# Side-chain replacements in a minibinder against a MazG-like protein

A helical surface that mixes charged and oily side chains poses an awkward problem: a binder has to shield the hydrocarbon from water without burying charges that lack a partner. The site studied here, on a MazG-like family protein from Thermoactinomycetaceae, was such a surface, with arginines scattered among leucine, isoleucine and tyrosine side chains.

Target sequence: MALELDTHSNELGEILKVVDESVRLLNHFSQDEGIGLVQGISEKVEWSLDRLLAGNRVHKHSQLHEVVYFLDLACFSLLKMNGDSFHIYLQEVNQRYRVLLRTLYISHRRGGKV

Starting minibinder, 64 residues: SMNLKEFLASLSPEKRKIGEEIAAVLTSEDGMDPEDSWDATEAWAMEQGMAQEFYSVVAPILAA

Folding the sequences together gives this model.
């Protein structure tokens, strides 16, 4: 679900939805799930990265960009069957996602109290 | 994507109860400073082995 308060279908909201879904799926990934799942995740993550870069949004949304960047590296590593790199990049994803969510939560609670 | 109610329902009864308590603290209108609420509930979730579930509780709260 989108993490933005006032928009129903904006692009940043869609990127946040991709991130949430990807983080959940990759952290529970097993070899039995097959390459098709990872390819689907990778396509959405690459779309998200392209949208951030194309809009010159990296500076304004640096925490989100970091998560998407490492998600892309994690997906790429998994598609190349490089488990060591996958786990390293997934750890970065998890650390950066924690930071992003904390920032959004604090902003959400304080923004609602203006 | 799952809403908060759907996510909590997917958890074992033990984890669901903990997740409900996390959500209650994070959404409290008269509670702590948001930084303190986050830090306390995250620390508790990690202590309970629920670090990933913690983030899955937070995301729907932000969408609500």
């Amino acid at each position: 679900m989108a993490l933005e308060l006032d928009t129903h279908s904006n692009e940043l909201g869609e990127i946040l939805k991709v991130v949430d879904e990807s983080v959940r799926l990759l952290n529970h990934f097993s070899q039995d799930e097959g390459i098709g799942l990872v390819q689907g995740i990778s396509e959405k993550v690459e779309w998200s990265l392209d949208r951030l870069l194309a809009g010159n949004r990296v500076h304004k949304h640096s925490q989100l960009h970091e998560v998407v960047y490492f998600l892309d590296l994690a997906c790429f590593s998994l598609l190349k069957m490089n488990g060591d790199s996958f786990h390293i990049y997934l750890q970065e994803v998890n650390q950066r996602y924690r930071v992003l969510l904390r920032t959004l939560y604090i902003s959400h609670r304080r923004g609602g109290k203006v | 994507s799952m809403n908060l109610k759907e996510f909590l329902a997917s958890l074992s009864p033990e984890k669901r109860k903990i997740g409900e308590e996390i959500a209650a603290v994070l959404t409290s209108e008269d509670g702590m400073d948001p930084e303190d609420s986050w830090d306390a509930t995250e620390a508790w979730a990690m202590e309970q082995g629920m670090a990933q579930e913690f983030y899955s509780v937070v995301a729907p709260i932000l969408a609500a």

All structures and outcomes were computed rather than measured, so scoring above or below another design refers only to a model's prediction of binding. Each design was made from the best design so far, initially the starting sequence, and compared with it. Replaced residues always belong to the binder.

## 1. Gln52 to Leu

Gln52, in the binder's fourth helix, only grazed target Val23, Asn27 and Asn94. Replacing it with leucine gave a design that scored far below the start. No reliable binding pose emerged. The amide may have suited these partly polar surroundings better than a hydrocarbon did, but such light contacts did not explain so large a loss.

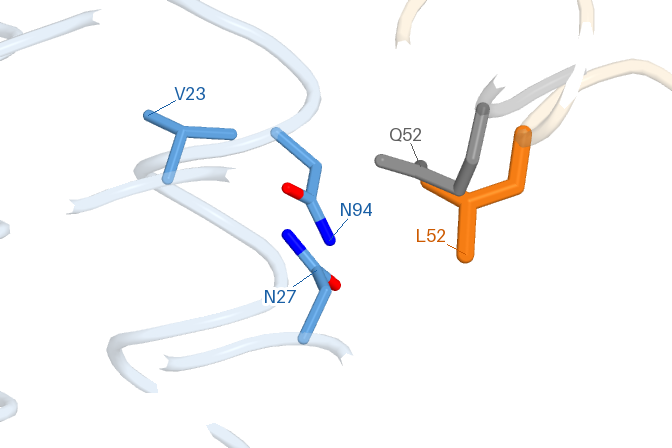
Gln52 to Leu, overlaid on the earlier pose, with the old side chain in gray, the new one in orange and target Val23, Asn27 and Asn94 in blue. Each close-up shows one of several predicted models, with close polar atoms joined by dashes; a bond that most other predictions lack is treated as absent in the text.

## 2. Leu62 to Lys

Near the end of the same helix, Leu62 rested against target Leu104, Tyr105 and His108. With lysine there, the design scored far below the start, and the model could not place it with confidence. This largely hydrophobic patch probably offered a charged amine little in return for the water it would lose.

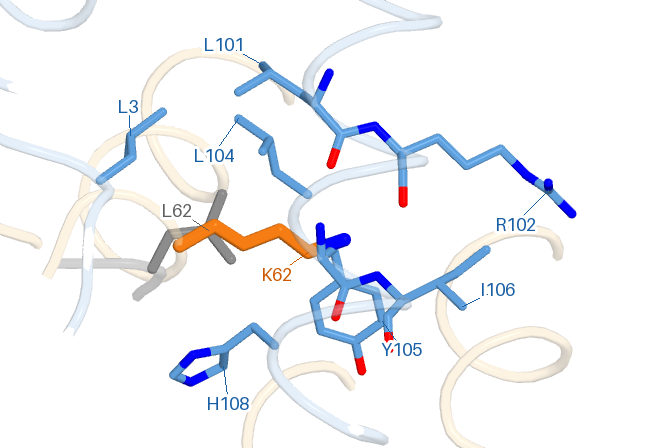
Leu62 to Lys, overlaid on the earlier pose near target Leu104, Tyr105 and His108.

## 3. Leu26 to Gln and Pro34 to Ile

Leu26, in the binder's second helix, lay against target Tyr105 and made backbone hydrogen bonds to Tyr105 and Arg109. Pro34, in its third helix, touched target Ile106, Arg109 and Arg110. Together the replacements scored far below the start, leaving no dependable pose. Glutamine may have been too polar for the contact with the ring, or isoleucine a poor fit in proline's place, but their effects could not be separated.

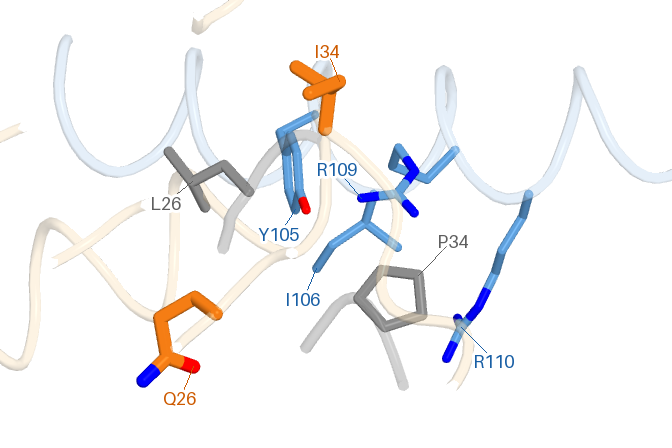
Leu26 to Gln and Pro34 to Ile, superimposed on the earlier pose with target Tyr105, Ile106, Arg109 and Arg110.

## 4. Gln52 to Tyr and Leu62 to Phe

Aromatic rings replaced the lightly engaged Gln52 and Leu62, the partner of target Leu104, Tyr105 and His108. The design scored far below the start, and its placement was uncertain. Either rigid ring could have been too bulky, and neither was tested alone.

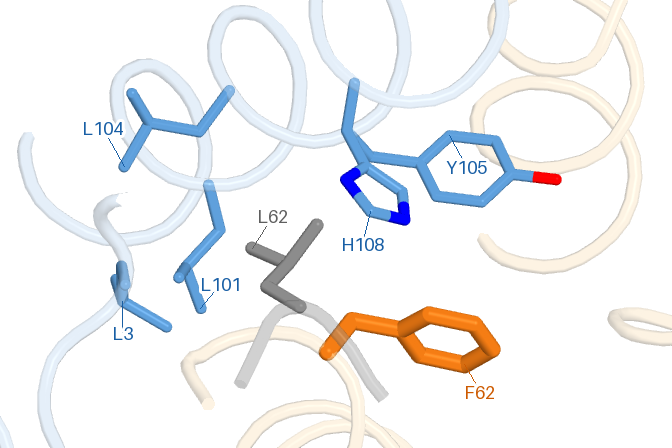
Leu62 to Phe, overlaid on the earlier pose beside target Leu101, Leu104, Tyr105 and His108.

## 5. Trp38 to Glu

Trp38 reached from the binder's third helix to target Leu101, Arg102 and Tyr105. Glutamate in its place scored far below the start, with no trustworthy complex to inspect. Although an acid could in principle pair with the arginine, the position more likely needed a broad nonpolar face to cover the leucine and tyrosine.

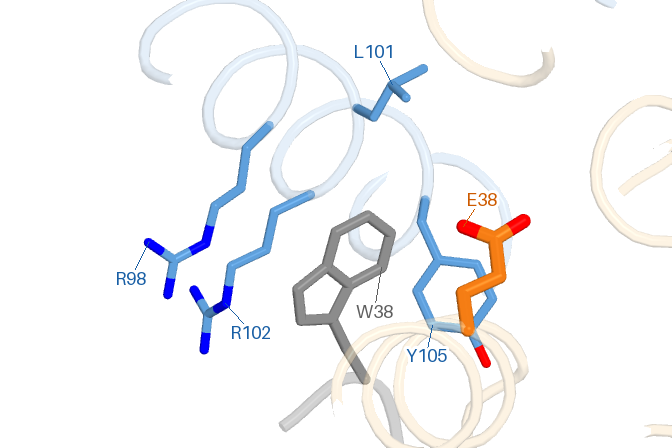
Trp38 to Glu, superimposed on the earlier pose among target Arg98, Leu101, Arg102 and Tyr105.

## 6. Ser28 to Ala and Trp38 to Phe

Ser28, in a binder loop, made a backbone hydrogen bond to target Arg109, while Trp38 covered target Leu101, Arg102 and Tyr105. This pair of replacements scored above the start, and both were carried forward in the best design so far.

Ala28 kept the hydrogen bond, which needed no serine hydroxyl, and Phe38 kept the partners of the tryptophan. Binder Asp39 also gained a salt bridge to target Arg98. The smaller ring may have let the helix settle more comfortably, though the gain could not be assigned to either replacement alone.

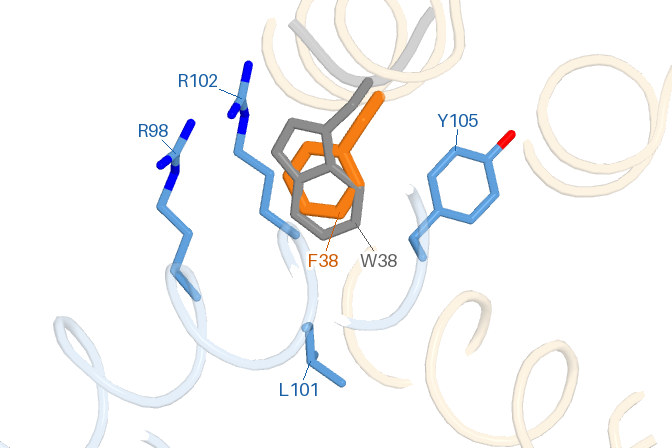
Trp38 to Phe, with target Arg98, Leu101, Arg102 and Tyr105.

## 7. Leu26 to Tyr

Tyrosine replaced Leu26, whose side chain met target Tyr105 and whose backbone bonded to Tyr105 and Arg109. The result scored far below the best design so far. No pose was convincing, but the longer, stiffer side chain plausibly left the backbone unable to approach its partners.

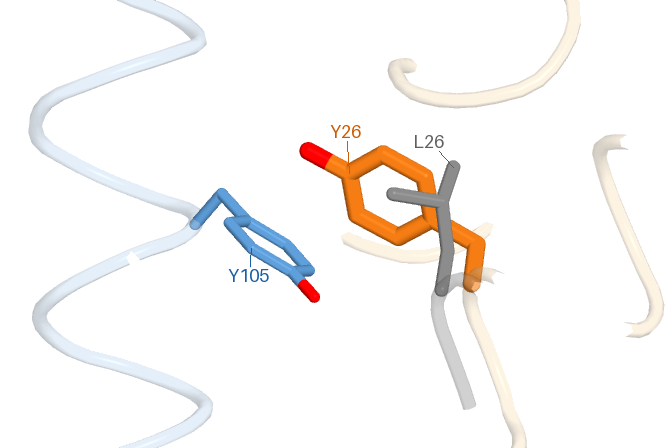
Leu26 to Tyr beside target Tyr105.

## 8. Val58 to Ile

Val58, in the binder's fourth helix, touched target Leu101. Isoleucine scored about level with the best design so far and was not kept. It reached target Tyr105 as well as Leu101, while binder Leu62 lost its own contact with Tyr105. The extra carbon seemed to redistribute the packing without improving it.

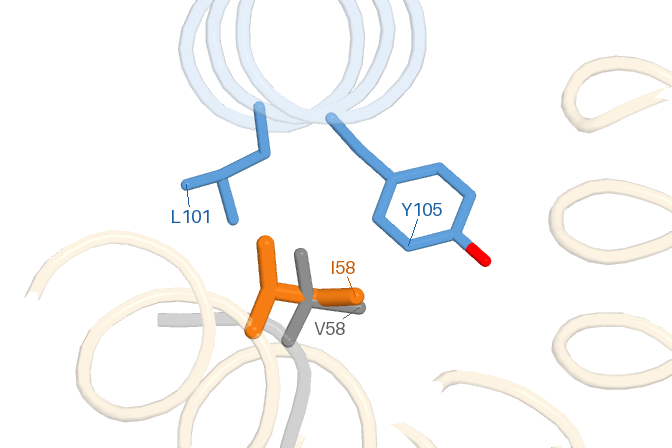
Val58 to Ile, with target Leu101 and Tyr105.

## 9. Asp39 to Lys and Ala59 to Val

Asp39, in the binder's third helix, formed salt bridges with target Arg98 and Arg102, and Ala59, in its fourth, sat against target Asp20. The combination scored below the best design so far.

Lys39 found no lasting partner, whereas Val59 touched target Leu16 and Asp20. Elsewhere, binder Glu35 paired with target Arg102, and binder Gln52 and Tyr55 met target His28 and Tyr97, respectively. Reversing a charge beside the arginines probably outweighed these additions, although valine's own effect remained unknown.

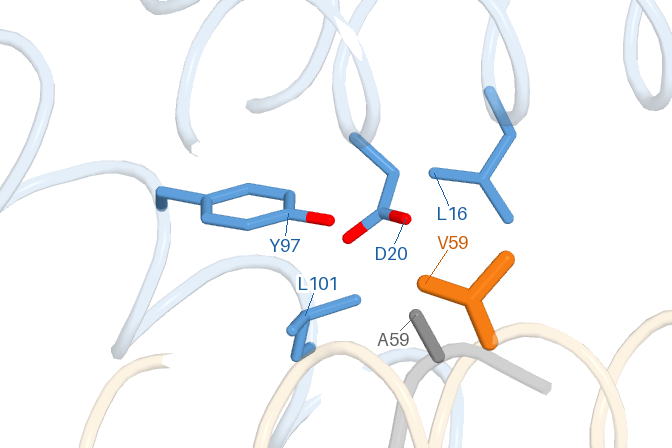
Ala59 to Val, with target Leu16, Asp20, Tyr97 and Leu101.

## 10. Ala28 to Glu and Leu62 to Lys

Ala28 held the loop's backbone hydrogen bond to target Arg109, and Leu62 occupied the patch around target Leu104. Putting charges at both positions yielded a design that scored far below the best design so far and could not be positioned reliably. Lys62 had been damaging alone in design 2 and may have sufficed here, so little could be learned about Glu28.

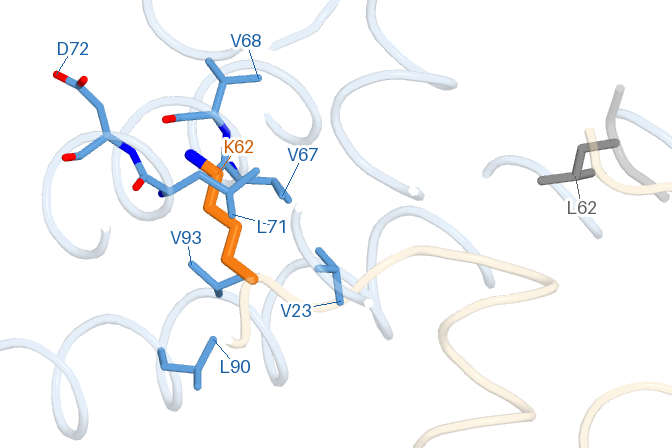
Leu62 to Lys, overlaid on the earlier pose, with target residues including Val23, Val67, Leu71 and Leu90.

## 11. Ala24 to Ser and Met50 to Ala

Neither Ala24, in the binder's second helix, nor Met50, in its fourth, had a persistent contact with the target. The design scored about the same as the best design so far, which was retained. The new residues also stayed clear of the target, presumably why adding a hydroxyl and trimming a long side chain mattered so little.

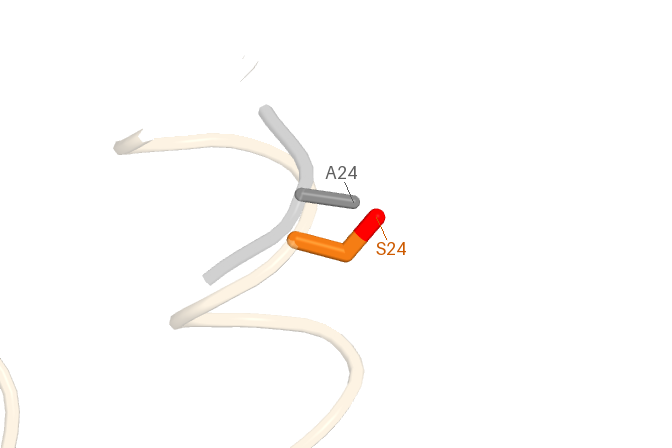
Ala24 to Ser, with no target residue near enough to draw.

## 12. Ser56 to Ala and Val58 to Arg

Along the binder's fourth helix, Ser56 brushed target Arg24 and Val58 leaned on target Leu101. Their joint replacement scored far below the best design so far, and the binding geometry was unresolved. Since position 58 had tolerated isoleucine, a long, charged arginine at this nonpolar contact was a likely cause. Losing the serine hydroxyl may also have contributed.

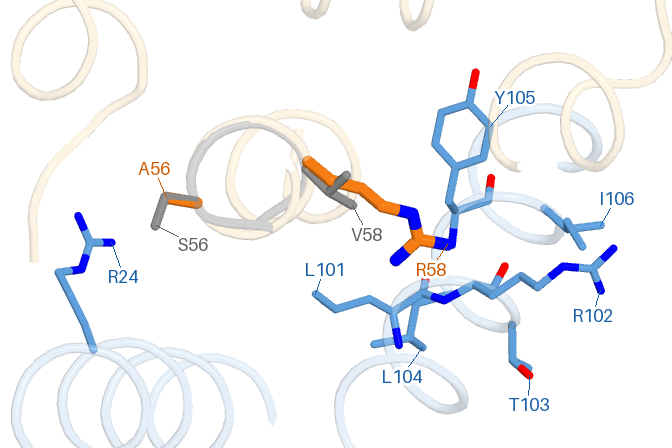
Ser56 to Ala and Val58 to Arg, superimposed on the earlier pose near target Arg24, Leu101, Arg102 and Tyr105.

## 13. Pro34 to Asp and Glu35 to Tyr

At the start of the binder's third helix, Pro34 nestled against target Tyr105, Ile106 and Arg109. Its neighbour Glu35 lay along target Arg102 and Ile106 and formed a salt bridge with Arg110. With both replaced, the design scored far below the best design so far.

Asp34 formed salt bridges with target Arg109 and Arg110 but no longer touched Tyr105 or Ile106. Tyr35 preserved the glutamate's packing without its ion pair. The new salt bridges apparently could not make up for the loss of proline's compact ring, the acid at position 35, or both.

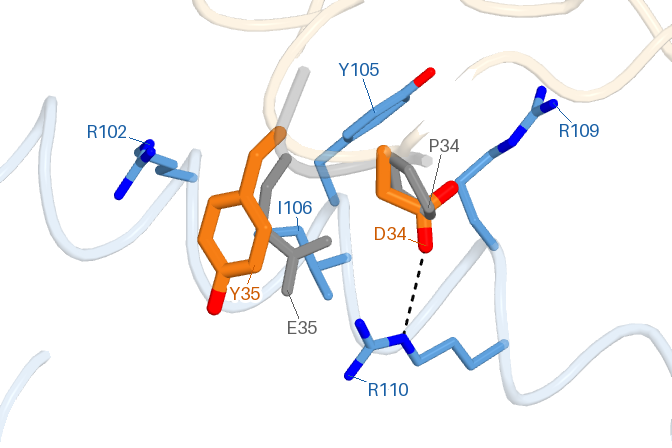
Pro34 to Asp and Glu35 to Tyr, with target Arg102, Tyr105, Ile106, Arg109 and Arg110.

## 14. Met46 to Lys and Ile61 to Leu

Met46, in the binder's third helix, had no regular target partner, and Ile61, in its fourth, just reached target His108. The replacements scored roughly even with the best design so far and were set aside. Leu61 remained marginal, Lys46 came near the like charge of target Arg98, and binder Tyr55 gained contact with target Tyr97. These effects were probably small or offsetting.

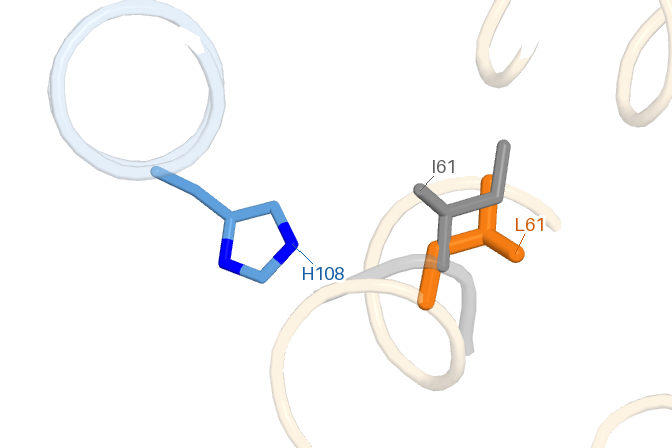
Ile61 to Leu beside target His108.

## 15. Asp39 to Glu and Glu42 to Arg

Both acids on the binder's third helix paired with target Arg98, and Asp39 also paired with target Arg102. Lengthening one and reversing the other's charge gave a design that scored far below the best design so far.

The binder adopted a different pose. Arg42 formed a salt bridge with target Asp20 but pressed against positive Arg24, while binder Glu39 sat near the like charge of Asp20. Repulsion between the new arginine and target Arg98 may have disfavored the original arrangement, though neither replacement was isolated.

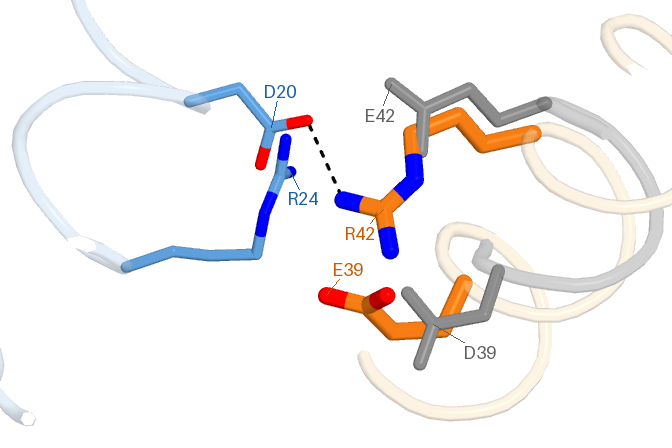
Asp39 to Glu and Glu42 to Arg, with the old binder overlaid on the new pose beside target Asp20 and Arg24.

## 16. Leu26 to Val

Valine shortened Leu26, which packed against target Tyr105 and made backbone hydrogen bonds to Tyr105 and Arg109. It scored below the best design so far.

Val26 still touched the tyrosine, but its hydrogen bonds disappeared, as did that from binder Ala28 to target Arg109. Binder Pro34 and Val58 lost contact with target Tyr105 and Leu101, respectively, although binder Ser37 gained a hydrogen bond to Tyr105. Alongside the tyrosine result in design 7, this suggested that leucine's particular size and shape held the nearby backbone in register.

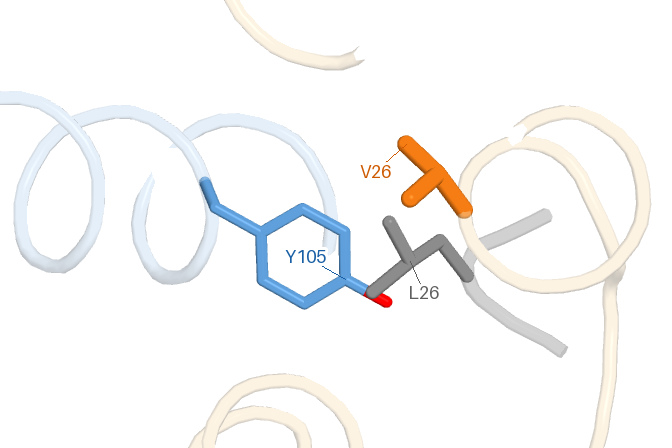
Leu26 to Val beside target Tyr105.

## 17. Leu26 to Tyr and Glu35 to Asp

Tyrosine again replaced Leu26 beside target Tyr105, and aspartate shortened Glu35, the partner of target Arg102, Ile106 and Arg110. The pair scored far below the best design so far and produced no credible pose. Tyr26 alone had done the same in design 7, so the shorter acid could not be judged.

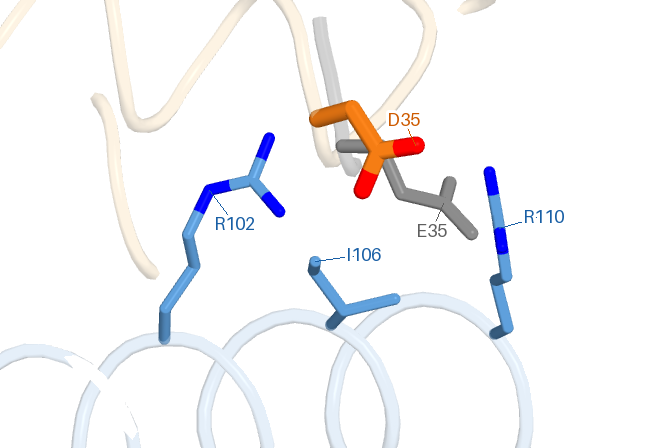
Glu35 to Asp, with target Arg102, Ile106 and Arg110.

## 18. Pro60 to Leu

Pro60 sat within the binder's fourth helix and made no sustained contact with the target. Leucine there scored far above the best design so far and was kept.

Leu60 packed against target Lys17. Further away, binder Phe7 gained contact with target Arg24, and binder Gln52 with target Arg24 and His28. Proline lacks the amide hydrogen needed for regular helical bonding, so its removal may have improved the helix and seated this whole face better, while leucine could cover the lysine's hydrocarbon stem.

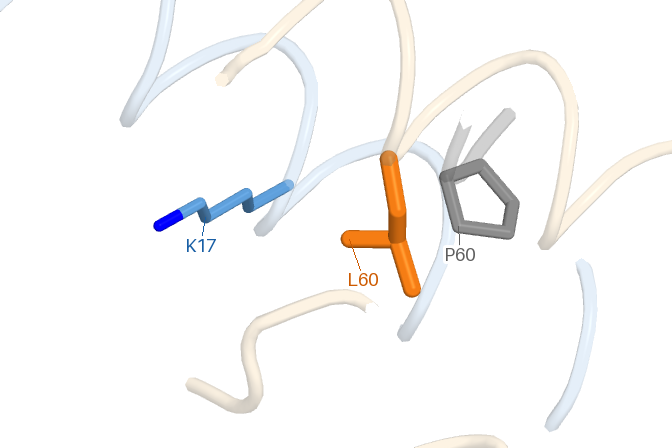
Pro60 to Leu beside target Lys17.

## What the predictions favored

Design 18 was the best overall. It carried Ser28 to Ala, Trp38 to Phe and Pro60 to Leu, scored far above the start and had a confidently predicted interface.

Final sequence: SMNLKEFLASLSPEKRKIGEEIAAVLTAEDGMDPEDSFDATEAWAMEQGMAQEFYSVVALILAA

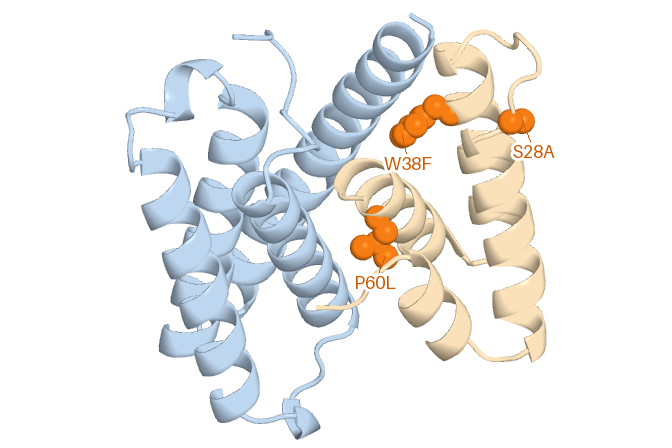
The whole final complex, with the target in pale blue, the binder in pale orange and the side chains that differ from the start as orange spheres.

The predictions favored closely fitted nonpolar side chains around target Leu101, Leu104, Tyr105 and Ile106. On the binder, that meant leucine at 26 and 62, proline at 34, an aromatic ring at 38 and valine or isoleucine at 58, supported by Tyr55. Acids bordered this core: binder Asp33 and Glu35 paired with target Arg110, Asp39 with target Arg98 and Arg102, and Glu42 with target Arg98. The binder's backbone at 26 and 28 held target Arg109.

Toward the target helix bearing Lys17 and Arg24, the predictions preferred leucine to proline at binder position 60, with polar Gln52 and Ser56 retained. They disfavored designs that put charges into the nonpolar core, placed positive residues at 39 or 42, exchanged Gln52 for a more hydrophobic residue, or made Leu26 larger or smaller.